Client: The target is an EthD domain-containing protein: MASTTSPNTSQATVLYPNTDASTFDLEYYLKTHMPLVDEHWGPKGLKGWTITKYVTADGNEPKFSIAAVLTWESDAHALDALKSEAAKIVLGDIPKFSNVEPVVMLGSVIAAKGSMS

The starting binder is a nanobody, numbered sequentially along its chain: QVQLQESGGGLVQAGGSLRLSCTVSGRPLVVFYEGWFRQAAGKGREFVAAMNVYIGRTYHTDSVKGRFTISKDSAKNTMYLQMNSLKPEDTAVYYCAHSSQMGGPGGPSNYDNWGQGTQVTVSS

Modelled complex:
């Protein structure tokens, strides 16, 4: 099994809080916002992304409703993208689908293992 | 090596106005919030106002809502705090600060870079 992820890649983890007053337009997010992300950040070293919708567990609502994990070629690519004019377009679009600000964390991938199906 | 510098402080009569400026030099990595804090004599630093630099949403502590306005001139890389209807209890050293954490403006521990402060004194 060969790893498809290098330790040099970077991830941005974006978590949207789930509160009594929070709203999230998932249709807009998937059909409009993520294509906007691809358009503006794809040329800047964005390798891919995943979107997770969290579920209720043990009768408890999740603290976050939606997470996006964006994988970049490197820490430098991720930081440069966040500093670019494109970031104003991508991050400035957030109010169109979320009435809460997400938590954004950046990190280096330090280990990975591929799937063996 | 980010350097923040406040200006515009001074002595003003109650009911008056001041406009504080915060200029940035150096090469900051990533900034999500630009904010203002203040510290009255013998107290800790208290949140005054902040702006999310990408979304443009602003936050103000309750005691300054309607009186203080945070804004930014991105071309000059300068943040402002317009302070109107000043009261003696607004007397403090005012600091600008930058945070690289998103998810709300947060308290002083969320801010990575700080200016040296500018004194605002409001006389009765």
């Amino acid at each position: 099994m060969a790893s498809t992820t290098s330790p040099n890649t970077s991830q941005a983890t974006v978590l949207y809080p789930n509160t009594d007053a929070s709203t999230f337009d998932l249709e807009y997010y998937l059909k409009t916002h993520m294509p906007l992300v691809d358009e503006h950040w794809g040329p800047k070293g964005l390798k891919g992304w995943t979107i997770t919708k969290y579920v209720t567990a043990d009768g408890n609502e999740p603290k976050f409703s939606i997470a996006a994990v964006l994988t970049w070629e490197s820490d430098a690519h991720a930081l440069d993208a966040l500093k670019s004019e494109a970031a104003k377009i991508v991050l400035g679009d957030i109010p169109k689908f979320s009435n809460v600000e997400p938590v954004v964390m950046l990190g280096s991938v330090i280990a990975a293992k591929g799937s063996m199906s | 090596q980010v350097q923040l510098q406040e200006s515009g402080g001074g002595l003003v009569q109650a009911g008056g106005s001041l406009r504080l400026s915060c200029t940035v030099s150096g090469r900051p990595l990533v900034v999500f919030y630009e904010g203002w804090f203040r510290q009255a004599a013998g107290k800790g630093r208290e949140f005054v106002a902040a702006m999310n630099v990408y979304i443009g949403r602003t936050y103000h502590t309750d005691s300054v809502k309607g009186r203080f306005t945070i804004s930014k001139d991105s071309a000059k890389n300068t943040m402002y705090l317009q302070m109107n209807s000043l009261k003696p209890e607004d007397t403090a050293v005012y600091y600008c600060a930058h945070s690289s954490q998103m998810g709300g403006p947060g308290g002083p521990s969320n801010y990575d870079n700080w200016g040296q402060g500018t004194q605002v004194t409001v006389s009765s």

What does the site look like?

Consultant: It spans a helical stretch, a loop carrying acidic E101, and a strand. The binder's Y33, N52 and Y59 hydrogen-bond to that glutamate, Y54 and I55 lie against the helical stretch, and CDR3 reaches the strand. Every structure and effect on binding here is a computational judgment, not a measurement.

Client: With V30W and M102Y, binding is about equal to the start's. True or false?

Consultant: False; it is predicted to be worse. In CDR1, V30 touches target L82, while M102 in CDR3 rests on target P102 and V104. The variant cannot be placed reliably, perhaps because a bulky ring crowds these nonpolar contacts.

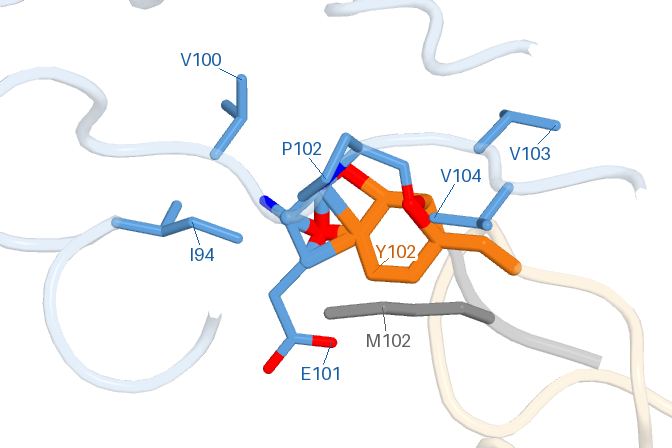
M102Y near target P102 and V104, with the old side chain gray, the new one orange and target residues blue. Only one of the repeated predictions is pictured each time, with dashes for its possible hydrogen bonds; the description keeps to bonds found in a majority of the models.

Client: Would L29G with Y59F compromise the binder's hold?

Consultant: Unlikely; it is predicted to tighten, and both swaps carry forward. G29 in CDR1 only grazes target K83, where leucine packed. F59 in CDR2 trades its hydrogen bond to target E101 for packing. The binder's I55 leaves E101, while its R57 gains a salt bridge there, which may outweigh the lost hydroxyl.

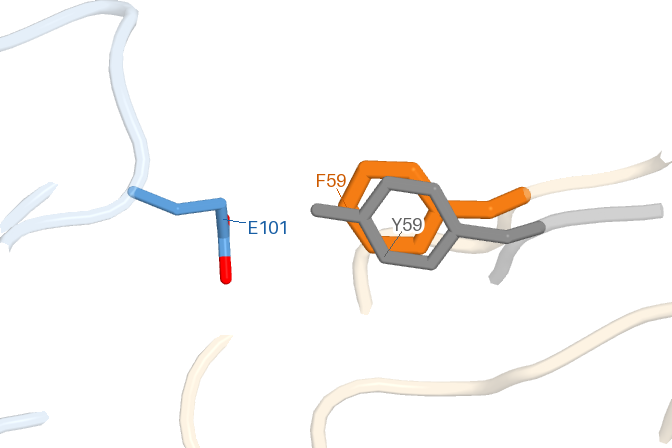
Y59F beside target E101.

Client: Is binding diminished by Y54R with G103L?

Consultant: Yes, in the prediction. Y54 in CDR2 hydrogen-bonds to the target's L82 backbone and lies against its A87, K88 and L91. G103 in CDR3 bonds backbone to backbone with target P102. No dependable binding mode emerges; arginine may suit that largely nonpolar patch poorly, or leucine may strain the loop.

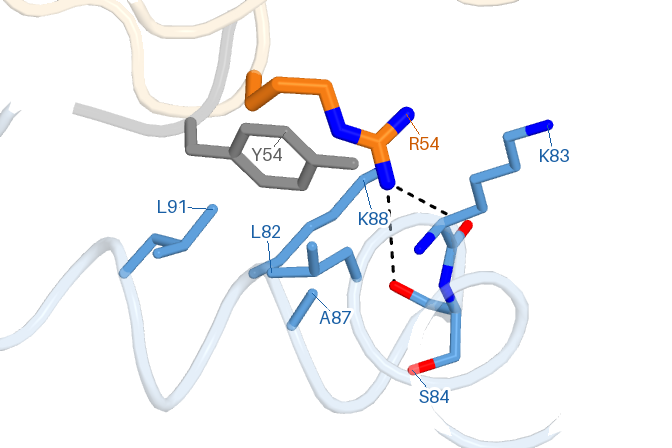
Y54R among target L82, A87, K88 and L91.

Client: Should R57S with F59Y keep, gain or lose binding?

Consultant: It is expected to lose binding. These CDR2 swaps remove the salt bridge to target E101 and restore the hydroxyl beside it, leaving the binder's position uncertain. The hydroxyl apparently cannot replace the charge.

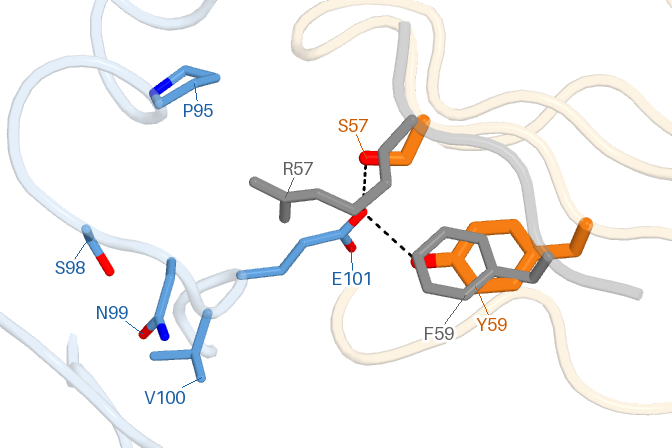
R57S and F59Y near target S98, N99 and E101.

Client: Is binding enhanced by I55Y with G103S?

Consultant: Yes, greatly, by prediction, and both join the best design so far. In CDR2, Y55 keeps isoleucine's contacts with target I94 and P95, adds G92 and E101, and hydrogen-bonds to E101. Binder S103 exchanges the backbone bond to target P102 for contact with target V103. Tyrosine seems suited to spanning nonpolar surface and carboxylate, though this step cannot separate the swaps.

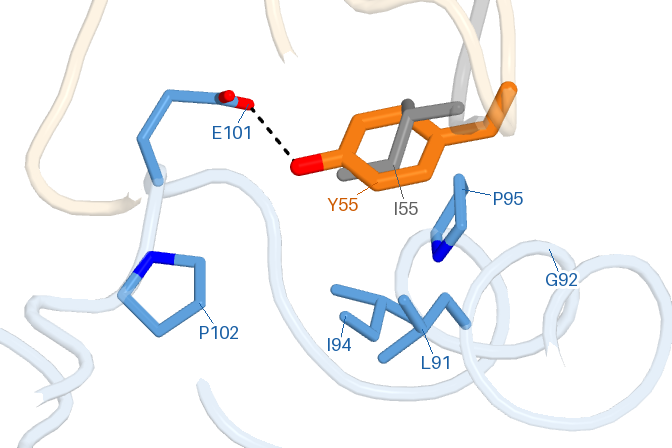
I55Y against target G92, I94, P95 and E101.

Client: Y55I with F59Y binds about as well as that design. True or false?

Consultant: False; modelled binding is far worse. Y55's bond to target E101 goes, the F59 ring against E101 regains a hydroxyl, and no convincing complex forms. The start accommodates both I55 and Y59, so these contacts cannot explain everything.

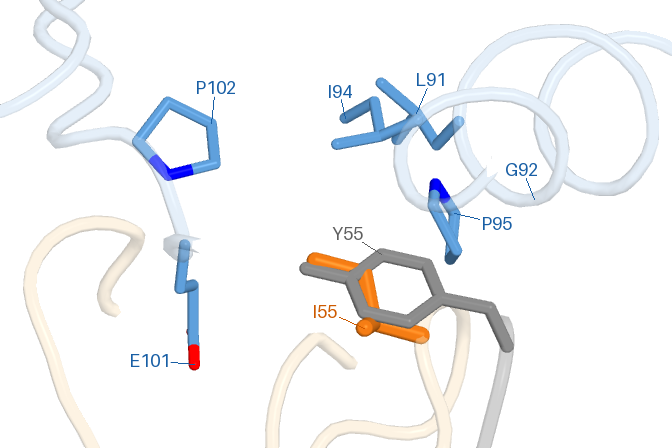
Y55I near target I94, P95 and E101.

Client: Would F32P with R57L compromise the hold?

Consultant: Yes, a severe loss is predicted. F32 in CDR1 only brushes target L91, but R57 now bonds to the target's S98 backbone, touches its N99 and pairs with E101. The new contacts are uncertain. Leucine cannot make those polar links, and proline may distort CDR1.

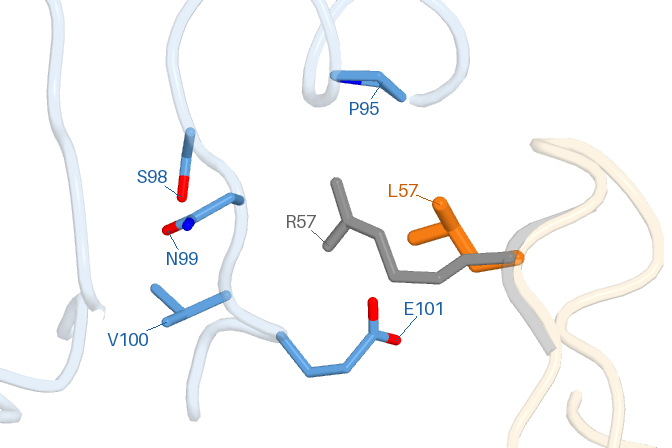
R57L, overlaid on the earlier design's pose, near target S98, N99 and E101.

Client: Is binding diminished by Y54K with R57S?

Consultant: Yes, computed binding falls sharply, with no trustworthy placement. Lysine probably cannot match Y54's flat ring against target A87 and L91, and serine lacks R57's reach and charge toward target E101.

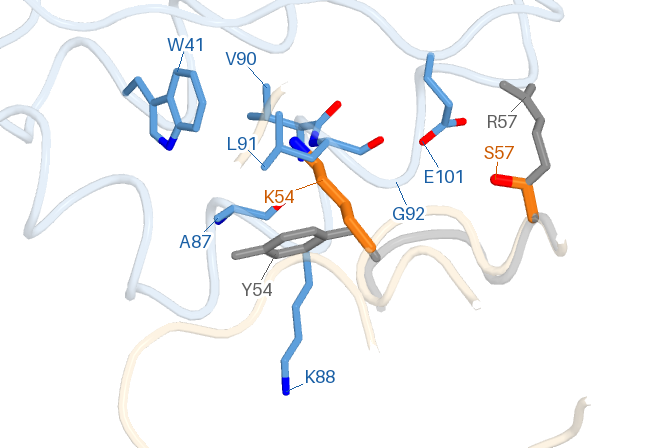
Y54K and R57S, overlaid on the earlier pose, with target A87, L91 and E101.

Client: Does N52D with Y54W keep, gain or lose binding?

Consultant: A large loss is expected, and the arrangement is unresolved. N52 in CDR2 hydrogen-bonds to target E101, which aspartate would likely repel. Tryptophan stays aromatic but lacks Y54's hydroxyl for bonding to the target's L82 backbone.

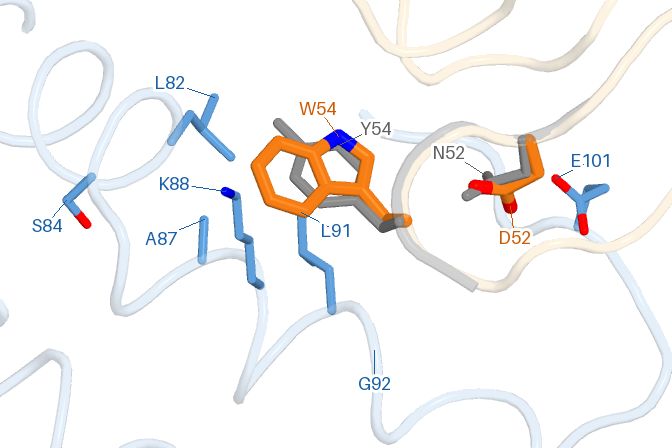
Y54W and N52D, overlaid on the earlier pose, with target L82, L91 and E101.

Client: Is binding enhanced by Y55F with R57I?

Consultant: No, it is predicted to be much diminished. Target E101 loses both a hydroxyl partner and its countercharge, and the binder finds no clear position. Nonpolar bulk alone seems insufficient here.

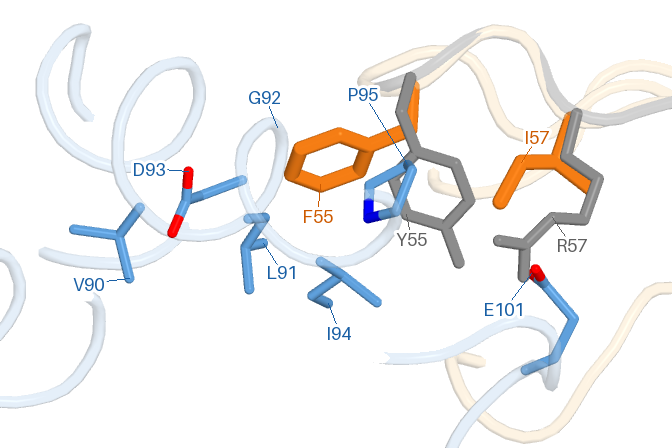
Y55F and R57I, overlaid on the earlier pose, with target I94, P95 and E101.

Client: Y33F with M102N roughly matches the best design so far. True or false?

Consultant: False; predicted binding is far weaker. F33 in CDR1 still touches target E101 but loses the hydrogen bond. Binder M102 packs against target V104 and shares a backbone bond with it, whereas N102 merely skims target P102 and V104. Either loss could be responsible.

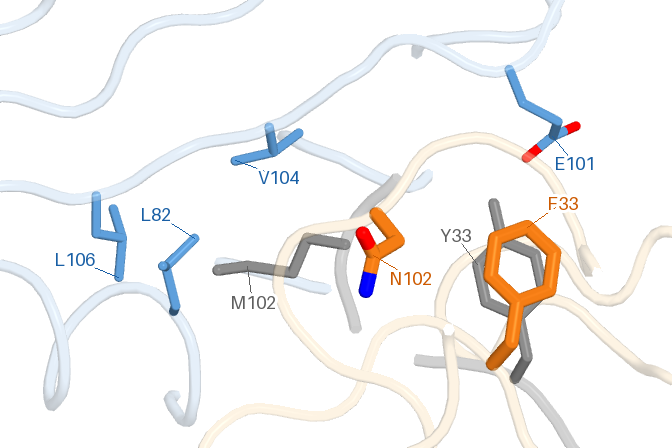
M102N and Y33F with target E101 and V104.

Client: Would Y55L with R57Y compromise the hold?

Consultant: Yes, badly, according to the prediction, which offers no reliable complex. Leucine cannot reproduce Y55's hydrogen bond to target E101, nor tyrosine R57's salt bridge, again suggesting that the glutamate needs these partners.

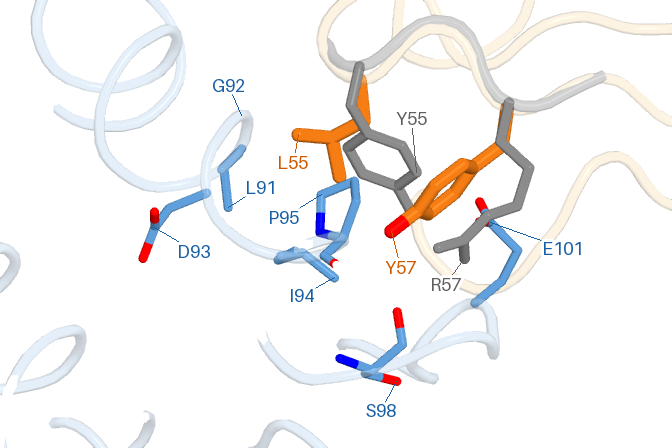
Y55L and R57Y, overlaid on the earlier pose, with target P95, S98 and E101.

Client: Is binding diminished by Y33V with G104Y?

Consultant: Yes, modelled binding drops steeply. Y33 bonds to target E101 and G104 in CDR3 grazes it; neither replacement makes lasting contact. Binder N52 also loses its E101 bond, and R57 its contact with target N99. Binder V30 gains target L79, apparently too little to offset the loosened polar network.

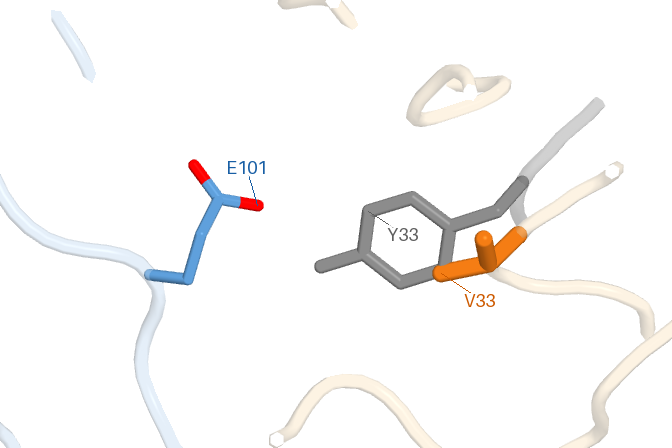
Y33V beside target E101.

Client: Should Y33N with R57T keep, gain or lose binding?

Consultant: It is expected to lose heavily, with no settled placement. Both replacements are polar, but probably too short to reach target E101 as Y33 and R57 do, and neither is charged.

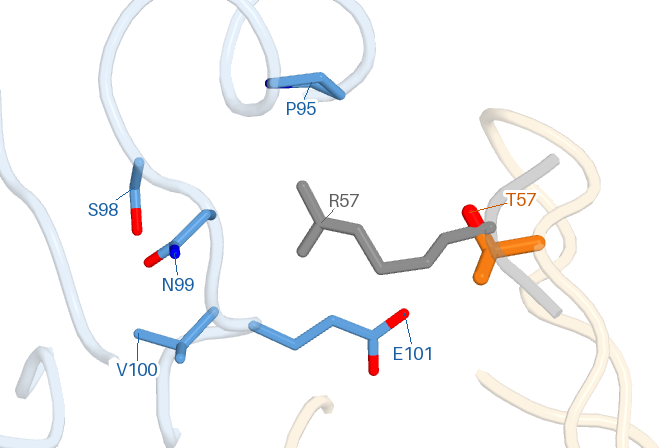
R57T near target S98, N99 and E101.

Client: Is binding enhanced by Y55M with G104N?

Consultant: No, the computed result is far worse. M55 still packs against target I94, P95 and E101, but loses the G92 contact and the hydrogen bond. Binder N104 loses glycine's faint touch on E101. Added packing on E101 by binder N52 and R57 does not compensate, so the tyrosine, glycine's flexibility or both may matter.

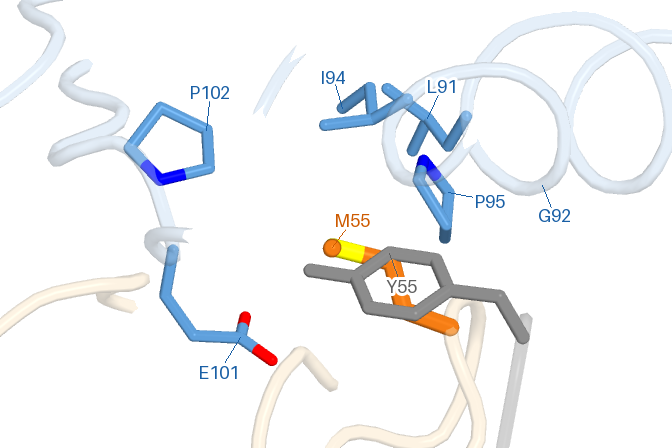
Y55M against target G92, I94, P95 and E101.

Client: R27K with S99A leaves binding about equal. True or false?

Consultant: False; predicted binding improves, and both swaps are kept. Neither binder position, 27 in CDR1 or 99 in CDR3, consistently touches the target before or after, and binder S103 loses its contact with target V103. The contacts do not explain this gain.

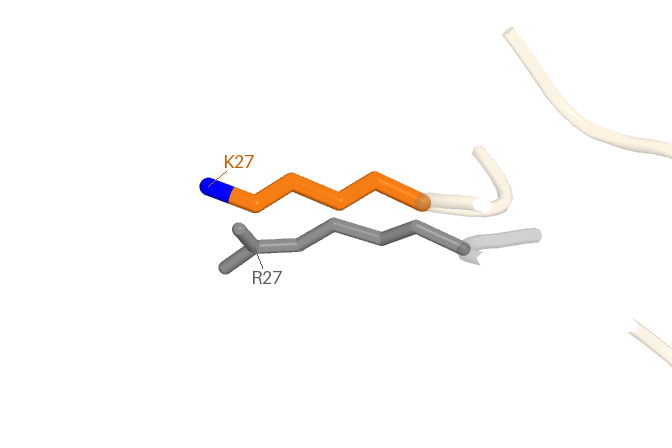
R27K, with no target residue close enough to draw.

Client: Would P28T with D112G compromise the hold?

Consultant: Unlikely; it is expected to stay about the same, and neither swap is kept. T28 in CDR1 gains only a slight touch on target K83, while position 112 in CDR3 stays off the interface.

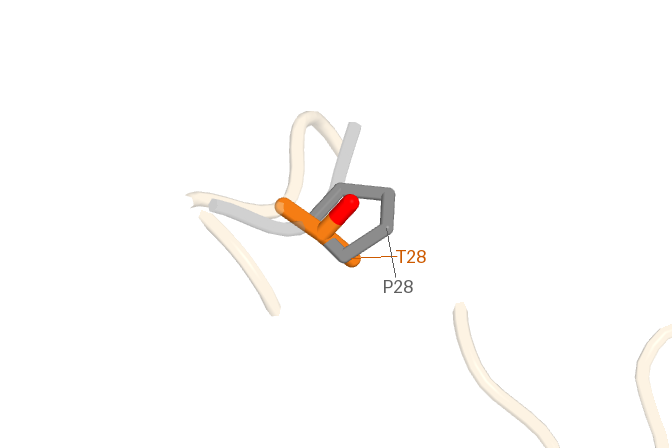
P28T, with no target residue close enough to draw.

Client: Which design is best overall?

Consultant: The one carrying R27K, L29G, I55Y, Y59F, S99A and G103S. Its interface is confidently modelled, and it is predicted to bind far better than the start: QVQLQESGGGLVQAGGSLRLSCTVSGKPGVVFYEGWFRQAAGKGREFVAAMNVYYGRTFHTDSVKGRFTISKDSAKNTMYLQMNSLKPEDTAVYYCAHASQMSGPGGPSNYDNWGQGTQVTVSS

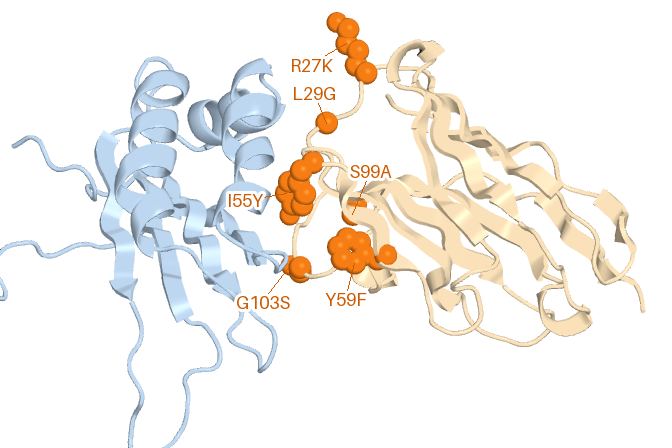
The whole final complex, target pale blue and binder pale orange, with side chains that differ from the start as orange spheres.

Client: What does this target want from a binder?

Consultant: The predictions favor surrounding target E101 with hydrogen-bond donors at binder Y33, N52 and Y55, a long positive side chain at R57, and a nonpolar ring at F59. They also favor packing alongside: Y55 over target I94 and P95, Y54 against target A87 and L91 while bonding to the L82 backbone, compact V30 on target L82 and K83, and flexible M102 on target P102 and V104.

They argue against removing the donors or charge around E101, placing an acid beside it, or replacing Y54 or M102. Since every step pairs its swaps, each residue's individual importance remains an inference.